# Fitting a nanobody to the phosphocarrier protein HPr

How can a binder cover an oily patch and also satisfy the polar groups around it? This site on HPr, a phosphocarrier protein from the Terrabacteria group, poses that problem. A helix exposes leucine and methionine, while neighbouring strands and loops present lysine, arginine and aspartate, whose charges are costly to bury without partners.

Target sequence: MIETTVTIREKVGLHARPAADLVQLAAKLPCRITVEAGGKKADAKSILQVMALGIKFGQDLTVRADGEGEAAALEQIVALLGAEQ

Starting nanobody: QVQLVESGGGSVQAGGSLRLSCAASGSTISDYIMAWFRQAPGKGREGVAVIATTINYADAVKGRFTISQDNAKNTLYLQMNSLKPEDTAMYYCAAEKIIYDDGSGYSYPTTVYWGQGTQVTVSS

Folding the sequences together gives this model.
């Protein structure tokens, strides 16, 4: 299991990154992906859980990958979160 | 595959309580991630509470609302206490089943099923 923390830094406030984009990427990955913000945890493969996090500008989002290919999976998730600035 | 019907909404004064119910049919809710969402006029739909491996609440309702389910009755509940005018919204029940590929960790999100909603109006 590996993890990293990403701070959401959209200049004009939080552009809602569609929870669908994160979930679609996570669904293709071969390991468990969890995200955490504001003391709440969510399975990144669940649209209901991700939507319920209420991710906002300036929040730290912790991403955890656990299983086969976890390093590559974490790298892809972090890249998605950075590319949608 | 699952049908959801919400009930228990209504009008109440601030400080009051309501209990919402979501009756499910067509499938057993124990197989689903169950959640309540709400939508105020002119706003997007936002999460209120979700039951999955853990239970999470929106910050605005934490300590006031309690999500629960009764698998024998195939029903999801939302107990809403200390209601505020800002809780005024249409409340929706939602169900999601995630199918993981055997042994690989890949998943196939199925469909999110939504109820028609039940209105909650809180007057000051």
């Amino acid at each position: 299991m590996i993890e990293t923390t990403v701070t959401i830094r959209e200049k004009v406030g939080l552009h809602a990154r569609p929870a669908a984009d994160l979930v679609q990427l996570a669904a293709k990955l071969p390991c468990r992906i969890t995200v955490e913000a504001g003391g709440k945890k969510a399975d990144a493969k669940s649209i209901l859980q991700v939507m319920a996090l209420g991710i906002k500008f300036g929040q730290d989002l912790t991403v955890r990958a656990d299983g086969e290919g976890e390093a590559a999976a974490l790298e892809q998730i972090v890249a998605l979160l950075g590319a949608e600035q | 595959q699952v049908q959801l019907v919400e009930s228990g909404g209504g009008s109440v004064q601030a400080g009051g309580s309501l209990r919402l119910s979501c009756a499910a049919s067509g499938s057993t809710i124990s197989d689903y991630i169950m959640a309540w969402f709400r939508q105020a006029p002119g706003k997007g739909r936002e999460g209120v509470a979700v039951i999955a491996t853990t239970i999470n609440y929106a910050d605005a309702v934490k300590g006031r609302f309690t999500i629960s389910q009764d698998n024998a009755k195939n029903t999801l509940y939302l107990q809403m206490n200390s209601l505020k005018p800002e809780d005024t919204a249409m409340y929706y029940c939602a169900a999601e089943k995630i199918i993981y590929d055997d042994g690989s960790g890949y998943s196939y999100p199925t469909t999110v099923y939504w109820g028609q909603g039940t209105q909650v109006t809180v007057s000051s």

All structures and binding effects here are computed, so experiments might show something different. Residues are numbered sequentially along each chain, without an antibody numbering scheme. Each step makes substitutions in the parent sequence, meaning the best design so far, and is judged against it.

## CDR3 and the target's loops

The first step is E96L, in the binder's CDR3. E96 lies against target S46 and L48, hydrogen-bonding to S46 and to the backbone of I47 and L48. The substitution is predicted to be severely damaging, and no reliable binding arrangement emerges. Backbone NH groups at the start of a helix need acceptors, so the likely cause is that glutamate supplies them and leucine cannot.

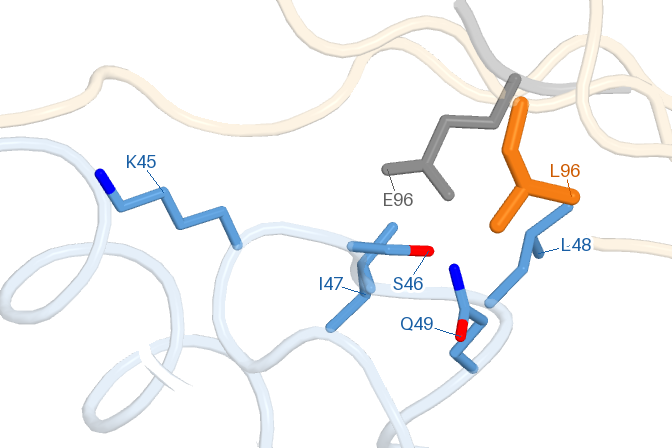
E96L is overlaid on the parent's pose near target S46, I47 and L48, with the old side chain gray, the new one orange and target residues blue. Only one of the repeated predictions is pictured each time, with dashes for its possible hydrogen bonds; the discussion ignores those that don't recur across predictions.

Next, S104T and T110G change CDR3 together. Binder S104 grazes target P30 and C31, while T110 has no lasting contact. The pair is predicted to be tolerated, with no real gain, so the parent sequence stays. T104 brushes P30 and G110 finds no steady partner, suggesting that both positions are peripheral.

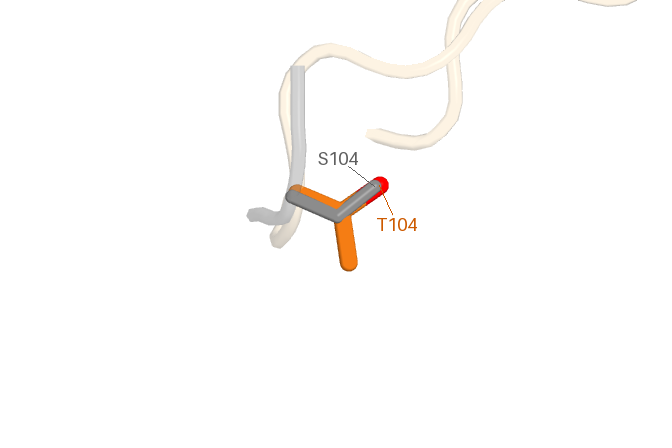
S104T is shown with no target residue near enough to draw.

S104T then appears alone, replacing the same light contact with target P30 and C31. Again the prediction is neutral, and the substitution is not kept. Threonine skims the same residues, and its extra methyl group apparently finds little to cover.

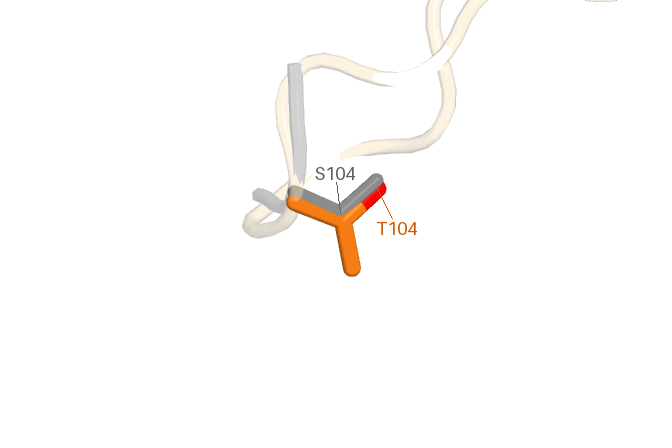
The single substitution S104T is shown without target residues, none being close enough.

## Around the target's L48 and Q49

The next step combines A52L in CDR2 with E96Q. Binder A52 rests against target Q49, and E96 bonds to the start of the same helix. Together they are predicted to be highly damaging, leaving no dependable model of the complex. Leucine may crowd Q49, and neutral glutamine may hold the helix end less well than glutamate, but their effects cannot be separated.

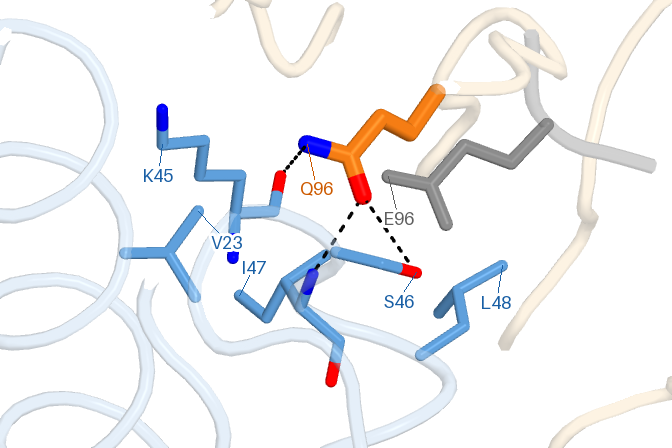
E96Q is shown with target V23, K45, S46, I47 and L48.

V112F enlarges a CDR3 residue that touches target L48. The predicted effect is damaging, and the binder cannot be placed with confidence. Binder F37, A94 and W114 also surround L48, so there may be too little room for another ring.

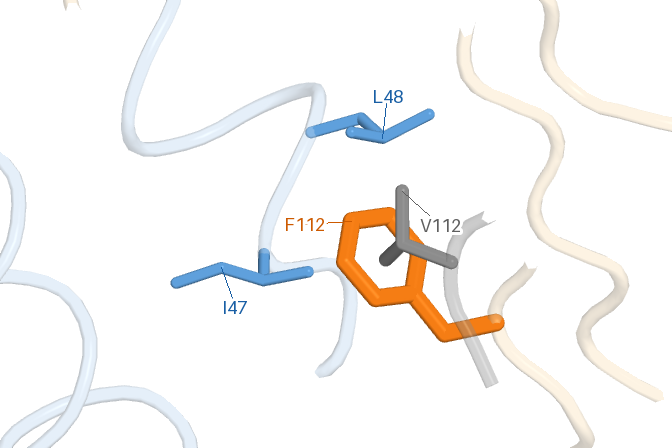
V112F is shown beside target I47 and L48.

## CDR2 between strand and helix

T53L and T54E alter neighbouring CDR2 residues. Binder T53 has no steady partner, and T54 only grazes target K41. This pair is predicted to be advantageous and enters the parent sequence. L53 now lies against target D43, while E54 contacts K41 and hydrogen-bonds to its backbone. Longer side chains probably reach a strand that the threonines largely miss, though neither substitution can be credited alone.

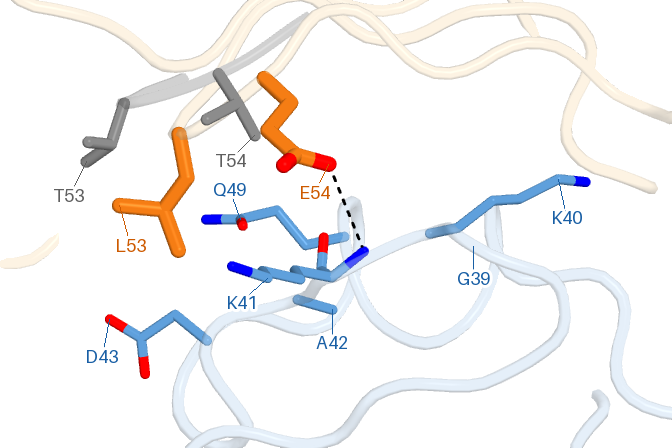
T53L and T54E are shown with target G39 through D43 and Q49.

L53Y comes next, together with S107E in CDR3. In this parent, L53 touches target D43, and S107 lightly contacts target A27 and K45. The combination is predicted to be severely damaging, with no trustworthy pose. Tyrosine could be too bulky, or glutamate could bring charge into a cramped spot, and this step does not distinguish them.

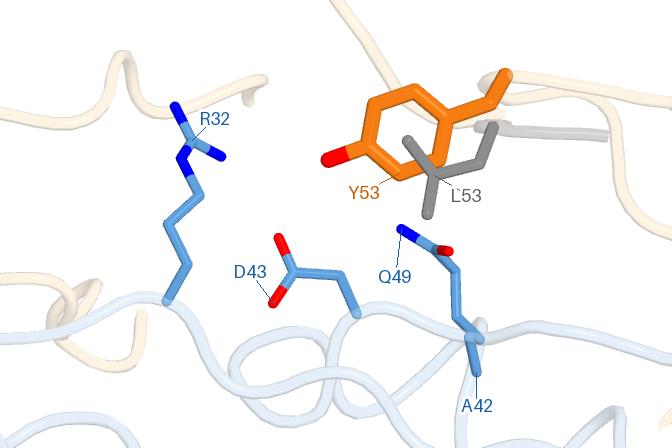
L53Y is overlaid on the parent's pose near target R32, A42, D43 and Q49.

A52G removes the binder methyl group that rests on target Q49. Predicted to be advantageous, it is carried forward. G52 itself hardly touches Q49, but the backbone of neighbouring L53 gains a hydrogen bond to it. Glycine's small size or flexibility probably lets the loop settle, illustrating how a substitution can act through its neighbour.

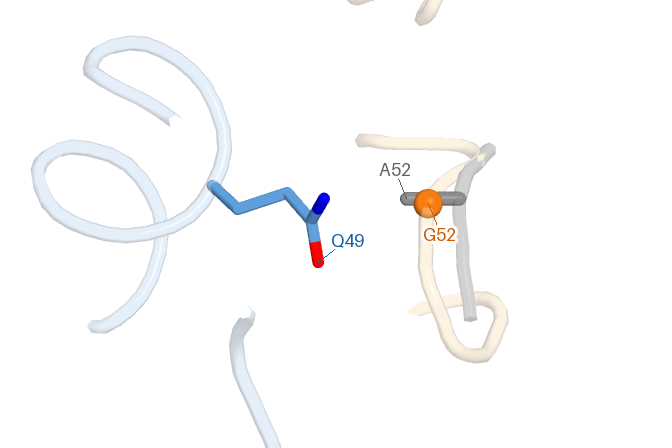
A52G is shown beside target Q49.

G52H puts a ring where binder glycine just brushes target Q49. This is predicted to be damaging. Histidine makes only a glancing contact with Q49, while binder L53 loses both its bond to Q49 and its packing against target A42 and D43. The added bulk seems to displace the loop.

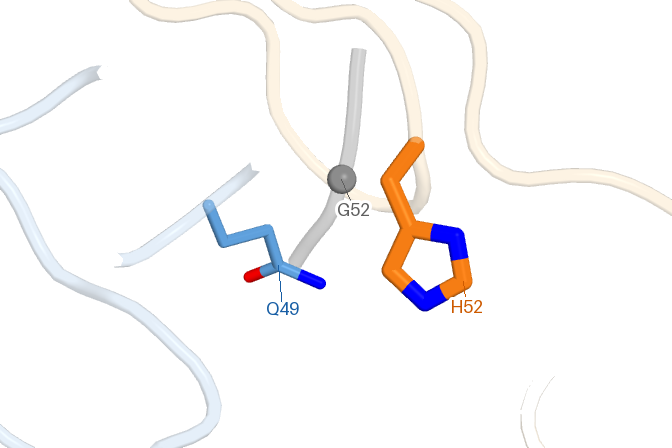
G52H is shown beside target Q49.

## CDR3 beside the target's C31 and R32

G105W adds a large side chain to a CDR3 residue whose backbone hydrogen-bonds to target K45. The substitution is predicted to be advantageous and joins the parent sequence. W105 keeps that bond and also lies against target C31 and R32. Its broad indole ring probably covers surface that glycine leaves unused.

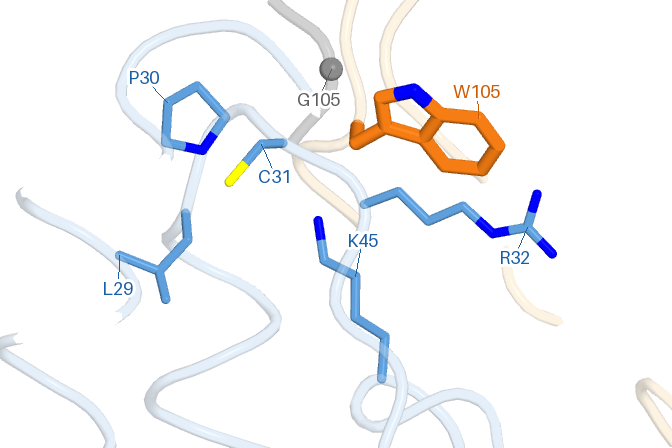
G105W is shown with target L29, P30, C31, R32 and K45.

## The target's helix face and K40

G52Y returns to the binder glycine that grazes target Q49. Here the prediction is strongly damaging. The nanobody adopts a different pose, with Y52 against the target's own A52. As with histidine, the original arrangement appears to lack room for a ring.

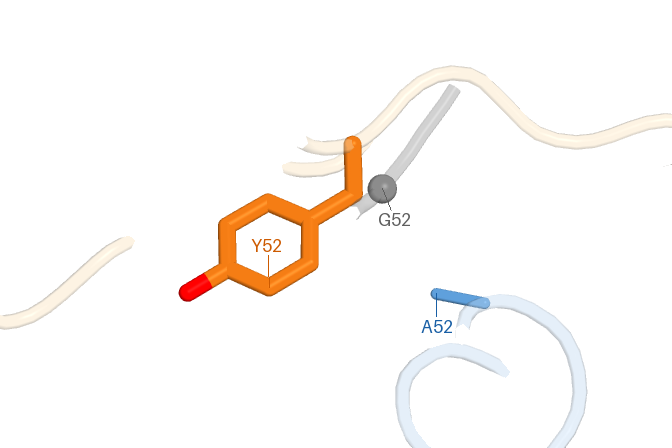
G52Y is shown near target A52, with the parent binder overlaid on the new pose.

D59Y replaces the CDR2 aspartate that forms a salt bridge with target K40. It is predicted to be very damaging, and no convincing complex results. Losing the charge pair is a plausible cause, although tyrosine's bulk may contribute.

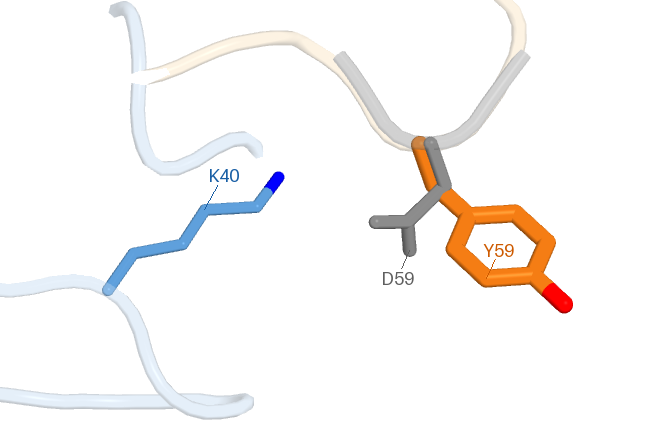
D59Y is overlaid on the parent's pose beside target K40.

N56Q lengthens a CDR2 side chain that contacts target K40 and hydrogen-bonds to the K41 backbone. The predicted result is severely damaging. Q56 still touches K40 but loses the bond, and binder E54 also loses its bond and packing with K41. An extra methylene probably misplaces the amide and disturbs the nearby loop, so similar chemistry does not guarantee a similar fit.

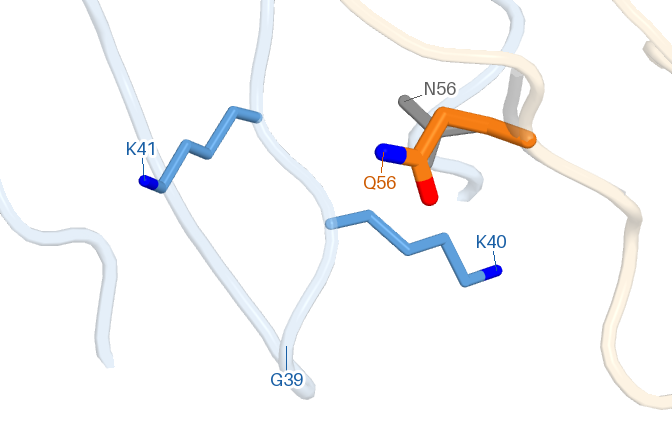
N56Q is shown with target G39, K40 and K41.

V50H and E96Y change both CDR2 and CDR3. Binder V50 sits against target Q49 and A52, while E96 bonds to target S46 and the backbone of I47 and L48. The pair is predicted to be highly damaging, and the binding geometry becomes uncertain. Every variant lacking E96 fares badly, consistent with a need for its carboxylate, but burying a polar histidine could also matter here.

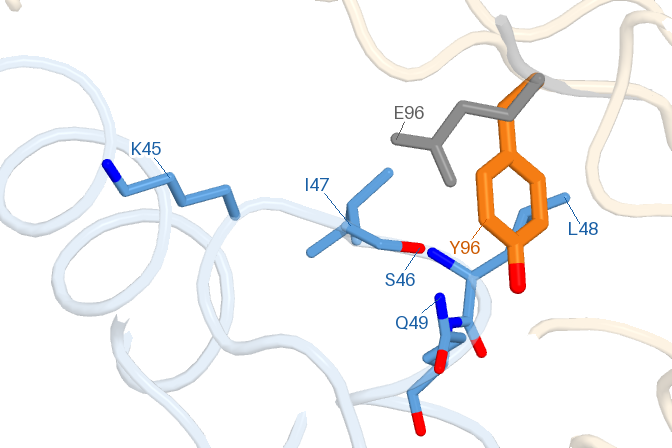
E96Y is overlaid on the parent's pose near target K45 through Q49.

## Contacts near the target's T34 and A27

L53D puts a charge on a binder residue that now nestles against target T34, A42 and D43, with its backbone bonded to Q49. This is predicted to be strongly damaging. The pose changes, and D53 has no lasting target contact. Aspartate offers less nonpolar surface than leucine and is probably repelled by target D43.

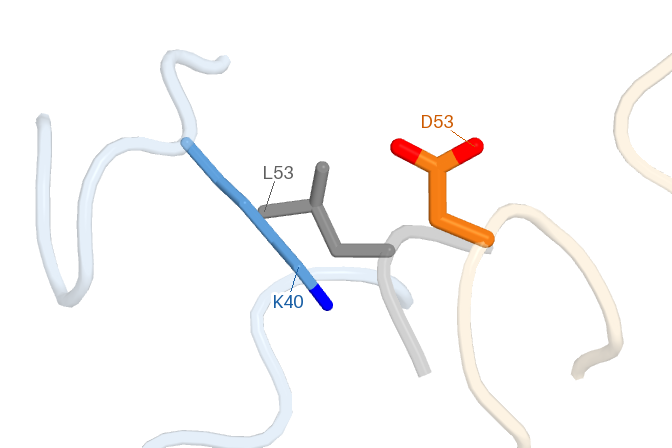
L53D is shown with target K40, with the parent binder overlaid on the new pose.

S107M enlarges a CDR3 residue whose backbone hydrogen-bonds to that of target A27. The prediction is severely damaging, with no reliable placement of the binder. The backbone bond alone does not explain this, since methionine could also form it. Limited space would fit both this result and the earlier pair containing S107E.

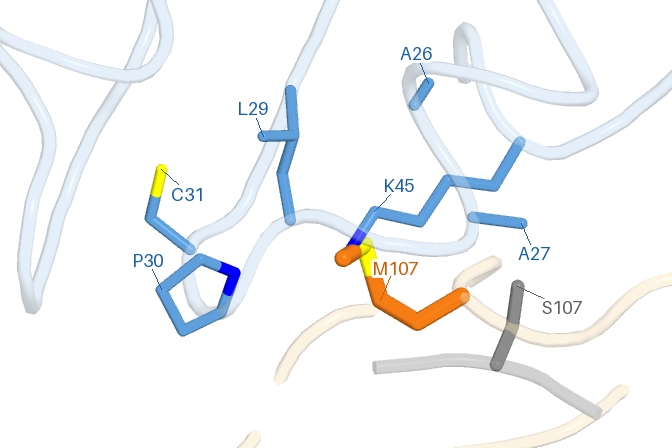
S107M is overlaid on the parent's pose near target A26, A27, L29, P30, C31 and K45.

## The interface as a whole

The best design carries A52G, T53L, T54E and G105W. It is predicted to be far better than the starting nanobody, with moderate confidence in the modelled interface.

Final sequence: QVQLVESGGGSVQAGGSLRLSCAASGSTISDYIMAWFRQAPGKGREGVAVIGLEINYADAVKGRFTISQDNAKNTLYLQMNSLKPEDTAMYYCAAEKIIYDDGSWYSYPTTVYWGQGTQVTVSS

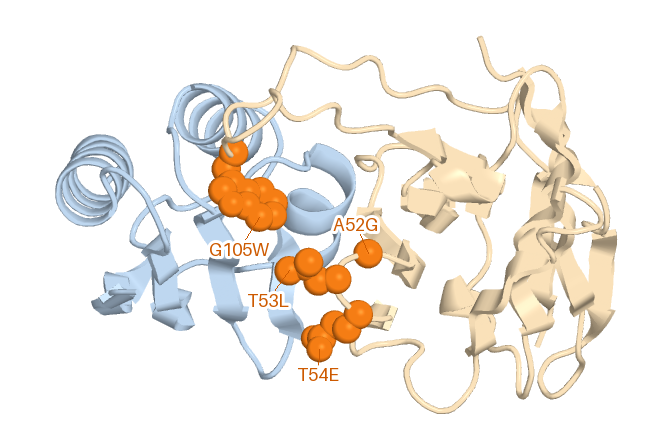
The final complex shows the target in pale blue and the binder in pale orange, with side chains that differ from the start as orange spheres.

The predictions favor a nonpolar cradle for target L48, built from binder F37, A94, V112 and W114, with E96 accepting hydrogen bonds at the start of the helix. Along target K40 and K41, they favor well-placed polar groups: aspartate at binder position 59, asparagine at 56 and glutamate at 54, although the last is introduced only alongside L53.

Elsewhere in the binder, the preferred pattern is glycine at 52, nonpolar leucine at 53, broad tryptophan at 105 and small serine at 107. The substitutions tried at 104 and 110 make little difference. For predicted binding, avoid rings at 52 and 112, longer side chains at 56 and 107, a negative charge at 53, and loss of the carboxylates at 59 and 96.